Nanobody design against a Malvaceae TF-B3 domain-containing protein

A methionine on one strand of the target, a TF-B3 domain-containing protein from Malvaceae, meets all three CDR loops of the starting nanobody. The structures and binding effects described here come from computation, not experiment.

Target sequence, possibly a single domain: MENSGARNKKIKAEHDDINDPWCIKKKLCQSDISGGLSRLLLGSDCVESHILPFWNDDQIAKIKEGLPVTVLDCNTMTEHEMVFKKWNNGANVLMKNWVNDFVKRRELKLGDEIGLFWDNHCSIFKFAVLDQAAS

Starting nanobody: QVQLQESGGGLVQAGGSLRLSCAVSGITFSKSLLYWYRQAPGKQRELVAIITLSGKTRYADSAKGRFTISRDNTKNTVYLQMDNLKPEDTAVYYCNAWYLLKDYWGQGTQVTVSS

Folding the sequences together gives this model.
């Protein structure tokens, strides 16, 4: 059986034709909503496959202490300054202003599904609410 | 009724300059990501330059140092200043806006650089 390389398409310039750019899809859990840590936890596989390969050595060197990043909320077209950090236990997080700028501002709740990806063209994260949980 | 209208293309000698303009209507221009792309015959469309909502710019390697993207939010217009043009810059240049998860494209303007 052929490797999935046959589906390997170059990144097209057709932004209106992006079927599923969200390499990180997450249904928010209680710790993402409760404001104690003010962080969004990110899956390691997607971070290692779809984010880290685009970052240079200086950016990679900063993720343990915290790399400043811009996150564009694509539903509201607002830019938010945050920090990407890799904790000592290996967890990858977006933090600083997560609760105020996203949870509170967007009224995010348990079970909402969000999408996130790194747009290497713009050098920003792009965020959207993909599906809202039933209340 | 989103419209993107490019202008300013044409024929120019190598080493010359052109300024492309793209007038945008039907979306909130100041909240849009704005791009220039180009497509040479028989090739894939490629990114040339980006300008963000806050005015930060990025360029493809082939454009760095020669091309400048800018935006004027009062005229709802994005520009591409192209200096020191080379025959390999010959292409149709497309304006693109990304707004609320959708792409909007202009029809393109032809740039031809003769040696």
């Amino acid at each position: 059986m052929e490797n999935s390389g046959a589906r390997n398409k170059k990144i097209k310039a057709e932004h209106d034709d992006i079927n599923d750019p969200w390499c990180i899809k997450k249904k928010l859990c209680q710790s993402d909503i409760s404001g104690g840590l003010s962080r969004l936890l990110l899956g390691s596989d997607c971070v290692e496959s779809h984010i880290l390969p685009f970052w240079n050595d200086d950016q990679i060197a900063k993720i343990k202490e915290g790399l400043p990043v811009t996150v564009l909320d694509c539903n509201t077209m607002t830019e938010h300054e945050m920090v990407f950090k890799k904790w000592n236990n290996g967890a990858n997080v977006l933090m600083k202003n997560w609760v105020n700028d996203f949870v509170k501002r967007r009224e995010l709740k348990l079970g909402d599904e969000i999408g996130l990806f790194w747009d290497n063209h713009c050098s920003i994260f792009k965020f959207a609410v993909l599906d809202q949980a039933a209340s | 009724q989103v419209q993107l209208q490019e202008s300013g293309g044409g024929l120019v000698q190598a080493g010359g300059s052109l300024r492309l303009s793209c007038a945008v209507s039907g979306i909130t221009f100041s909240k849009s990501l704005l791009y220039w792309y180009r497509q040479a015959p028989g090739k894939q469309r490629e990114l040339v330059a980006i300008i963000t909502l806050s005015g930060k710019t990025r360029y493809a390697d082939s454009a760095k140092g020669r091309f400048t993207i800018s935006r004027d939010n009062t005229k709802n217009t994005v520009y591409l200043q192209m200096d020191n043009l080379k025959p390999e810059d010959t292409a149709v240049y497309y304006c693109n806006a990304w707004y609320l998860l959708k792409d909007y494209w202009g029809q393109g303007t032809q740039v031809t650089v003769s040696s």

Numbering runs sequentially along each chain, without an antibody scheme. Every change is in the binder, and each variant is compared with the current lead, initially the starting nanobody.

1. What does I50->V do in CDR2, where isoleucine rests against target H121 and C122? The predicted effect is positive, and this becomes the current lead. Valine keeps only C122, the binder shifts, and its Y35 leaves C122. A smaller nonpolar group may let the loop settle better.

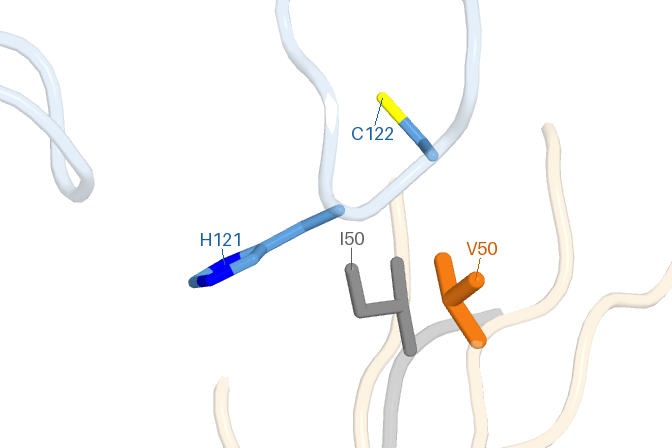
I50->V beside target H121 and C122, with the old side chain gray, the new one orange and target residues blue. Each close-up shows one of several predicted models, with close polar atoms joined by dashes; the text goes by what most predictions agree on, which may be fewer bonds.

2. How does L33->Y fare in CDR1, where leucine touches target L72? It is predicted to impair binding. Tyrosine adds target E79, C122 and I124, hydrogen-bonding to E79, but the binder moves and its W98 loses target C74 and M77. Fitting the ring may cost more than it gains.

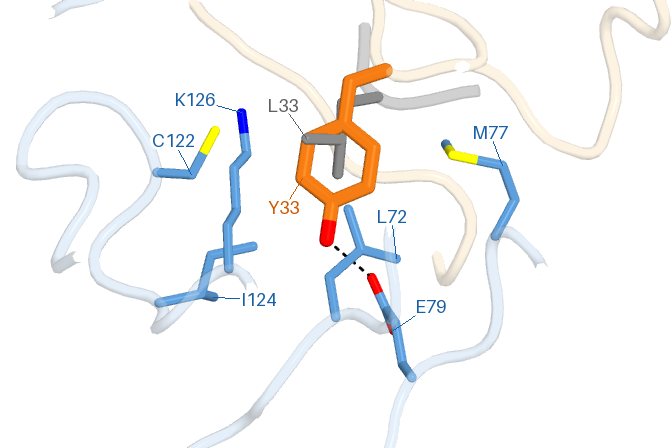
L33->Y with target L72, M77, E79, C122, I124 and K126.

3. What about L33->H, at that same contact with target L72? The predicted effect is strongly negative. Histidine only grazes its neighbors, and in the shifted pose binder W98 loses target M77. A polar ring probably replaces leucine's hydrophobic contact poorly.

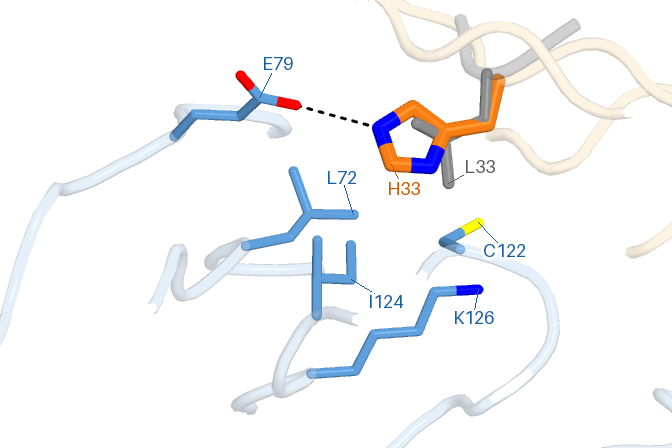
L33->H with target L72, E79, C122, I124 and K126.

4. Does L53->R suit CDR2, where leucine lies against target L72 and M77? This variant is far less likely to bind, by the model. Arginine hydrogen-bonds to the M77 backbone and touches target E79, but gives up L72, while binder S54 loses its bond to E79. The patch seems to prefer a nonpolar partner.

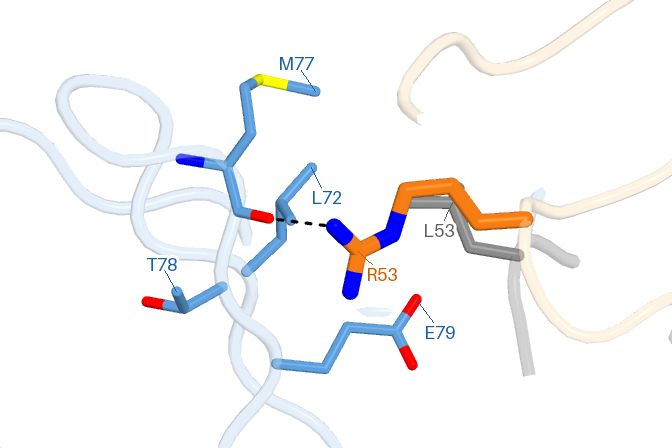
L53->R with target L72, M77, T78 and E79.

5. What follows from T52->Y, at a CDR2 threonine that just brushes target E79? It is predicted to be very damaging. The model cannot place the binder reliably, so there are no contacts to explain why; the ring may lack room.

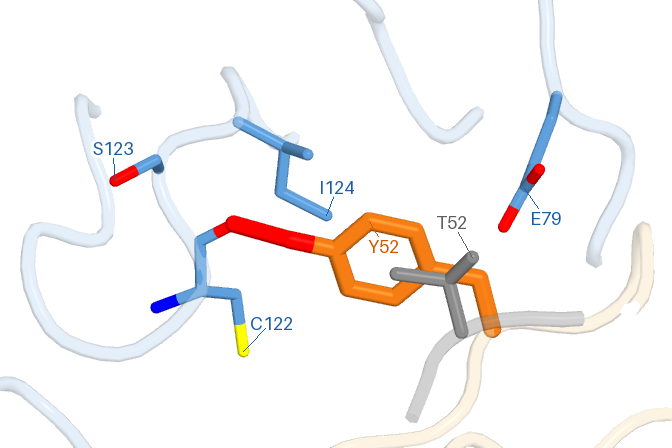
T52->Y with target E79, C122, S123 and I124.

6. How does D103->Q play out in CDR3, where aspartate barely reaches target K12? It is predicted to be advantageous and joins V50 in the current lead. Glutamine has no lasting target contact. The binder repositions: L33 and Y35 gain target C122, and Y35 bonds to target D119, while L53 and W98 leave target M77 and L101 leaves target W22. Removing a negative charge near an acidic target loop may help, though the contacts do not establish this.

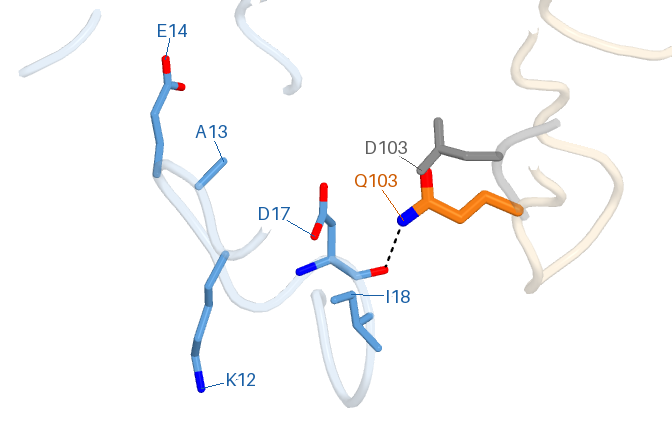
D103->Q with target K12, A13, E14, D17 and I18.

7. What comes of L101->F, where the CDR3 leucine touches target C74? The variant is inferior by the score. Phenylalanine also reaches target W22, N75 and A128, and its backbone bonds to that of target I18. However, binder Y35 loses hydrogen bonds to target D119 and K126, suggesting that the accompanying shift outweighs the additions.

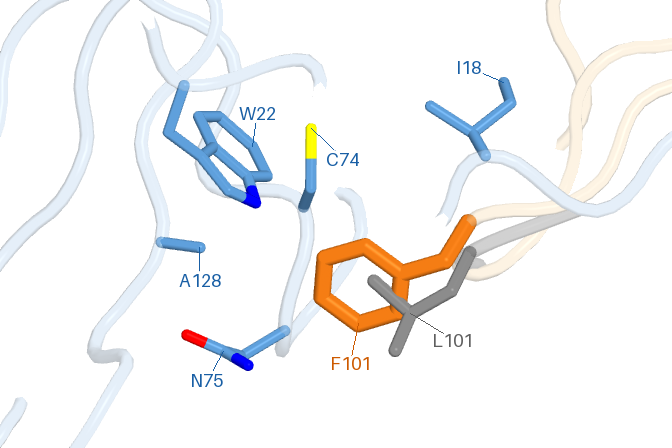
L101->F with target I18, W22, C74, N75 and A128, the old binder overlaid on the new pose.

8. What happens with W98->Y, where the CDR3 tryptophan meets target P21, W22, C74, F117 and K126? It is predicted to improve binding and is carried into the current lead. Tyrosine sits against target C74, M77 and K126. Binder L53 regains target L72 and M77, and L101 regains W22, although Y35 loses its bond to D119. The smaller ring may let these leucines seat better.

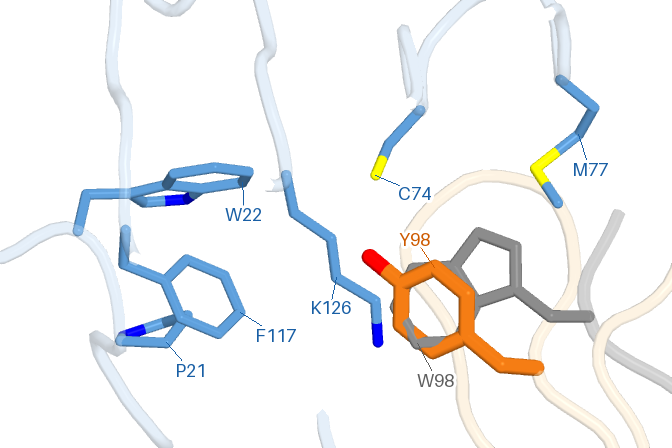
W98->Y with target P21, W22, C74, M77, F117 and K126.

9. Does K102->R matter, where the CDR3 lysine leans on target H15? It is predicted to be tolerated, with no clear gain, so lysine stays. Arginine only skims H15, which suggests that close contact here counts for little.

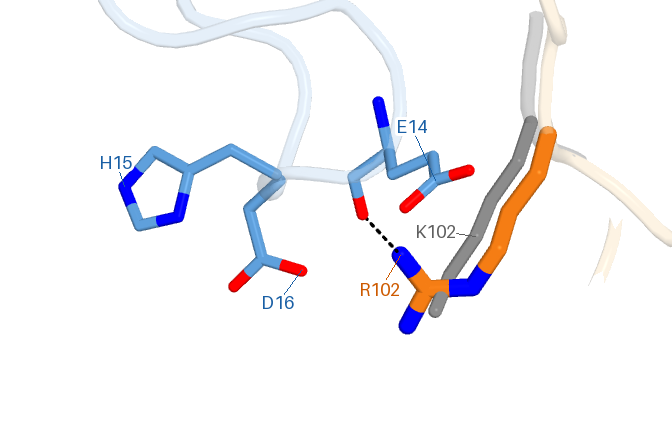
K102->R with target E14, H15 and D16.

10. And Y35->H in CDR1, where tyrosine lightly touches target D119, H121, C122 and K126? The predicted effect is about neutral, and tyrosine is kept. Histidine merely brushes C122, which binder L33 now contacts. One loose contact appears as good as another here.

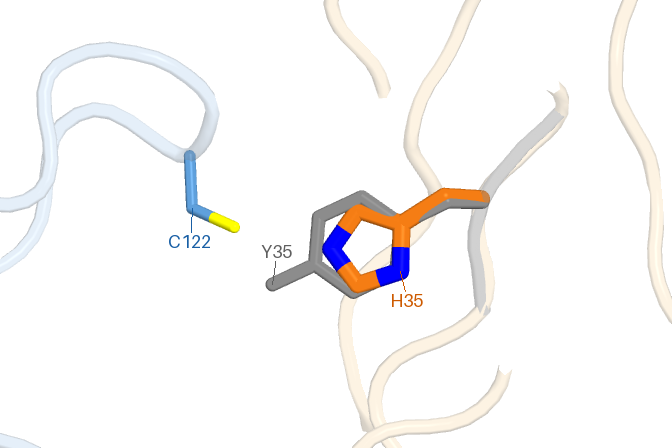
Y35->H with target C122, the old binder overlaid on the new pose.

11. How does Y98->R fare, replacing the ring against target C74, M77 and K126? It is predicted to impair binding severely. Arginine brings its positive charge close to that of K126, and the binder shifts, separating its Y37 from target H121. Repulsion and lost aromatic packing are the likely causes.

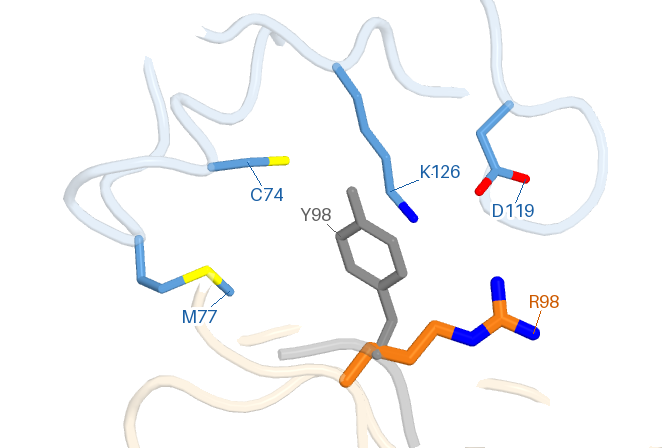
Y98->R with target C74, M77, D119 and K126.

12. What does L100->W do, where the CDR3 leucine rests on target M77? The variant is far inferior by the score. Tryptophan keeps M77 and adds target N75, but the pose changes and binder Y99 loses M77. Its bulk may displace the loop.

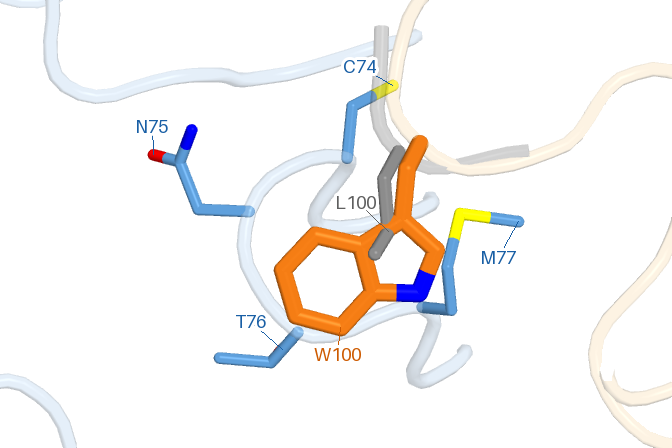
L100->W with target C74, N75, T76 and M77.

13. What of L33->K, replacing the CDR1 leucine against target L72? The predicted effect is sharply negative. No trustworthy pose emerges. Together with tyrosine and histidine, this suggests that the position prefers a compact, nonpolar side chain.

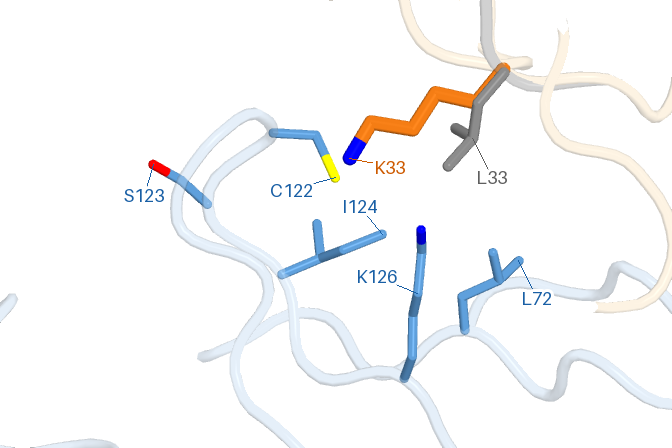
L33->K with target L72, C122, S123, I124 and K126, the variant overlaid on the earlier design's pose.

14. How does S54->F work out in CDR2, where serine hydrogen-bonds to target E79? It is predicted to be highly damaging. Phenylalanine lies against E79 but cannot replace that bond, and binder L53 loses target L72. A hydrophobic ring is probably a poor partner for the carboxylate.

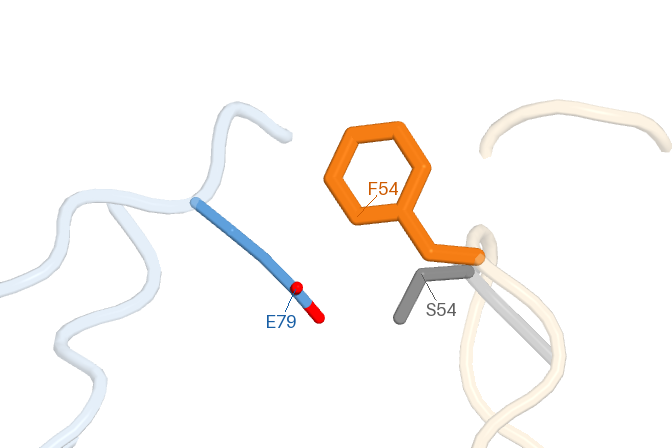
S54->F with target E79.

15. What about S54->Y, at the same serine bonded to target E79? Binding is much less likely, by the model. Tyrosine touches E79 without a hydrogen bond, despite its hydroxyl. Both rings' results suggest that the donor needs serine's short reach.

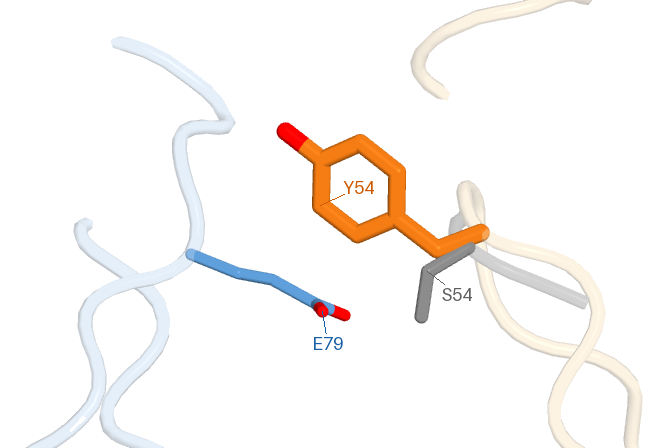
S54->Y with target E79.

16. What results from V50->E, where the CDR2 valine contacts target C122? It is predicted to impair binding greatly. The model finds no dependable placement. Burying a charge where isoleucine and valine both fit is plausibly costly.

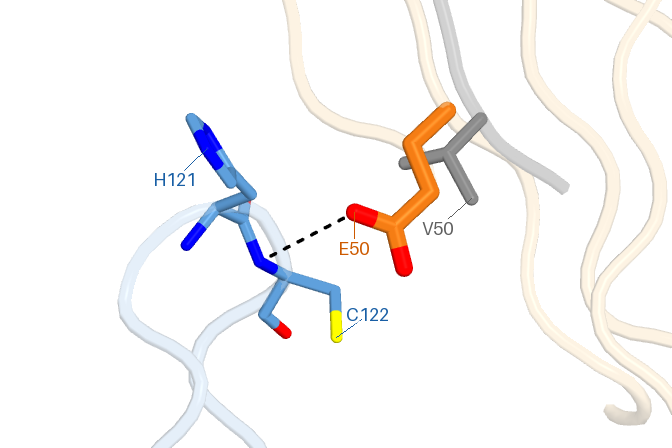
V50->E with target H121 and C122.

The best design overall carries I50->V/W98->Y/D103->Q. It is predicted to bind far better than the start, and its interface is modelled with confidence.

Final sequence: QVQLQESGGGLVQAGGSLRLSCAVSGITFSKSLLYWYRQAPGKQRELVAVITLSGKTRYADSAKGRFTISRDNTKNTVYLQMDNLKPEDTAVYYCNAYYLLKQYWGQGTQVTVSS

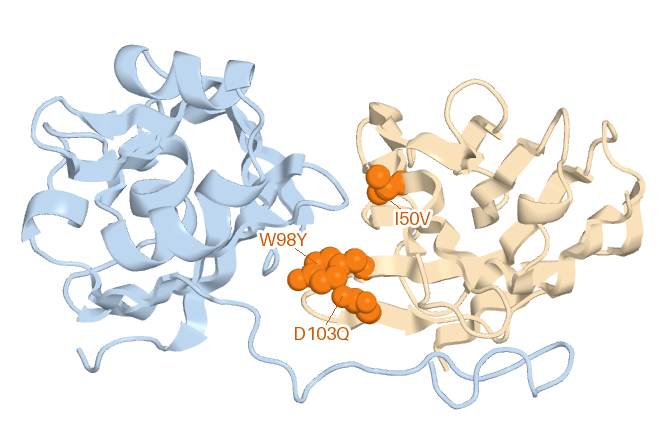
The final complex, target pale blue and binder pale orange, with side chains that differ from the start as orange spheres.

The predictions favor modestly sized, nonpolar side chains over the target's hydrophobic residues: binder L33 and L53 on L72, L53 and L100 on M77, V50 on C122, and L101 on W22 and C74. At binder position 98 they favor tyrosine, spanning target C74, M77 and K126, and at 54 a small hydrogen-bond donor for target E79. Binder Y37 and R58 add hydrogen bonds around target N120, H121 and S123, though neither was varied. Glutamine is preferred to aspartate at binder 103, while 35 and 102 accept the similar residues tried.

The predictions argue against charges at binder positions 33, 50, 53 and 98, and against introducing rings at 33, 52, 54, 100 and 101. On this surface, a side chain that reaches more of the target often does so at the expense of contacts elsewhere.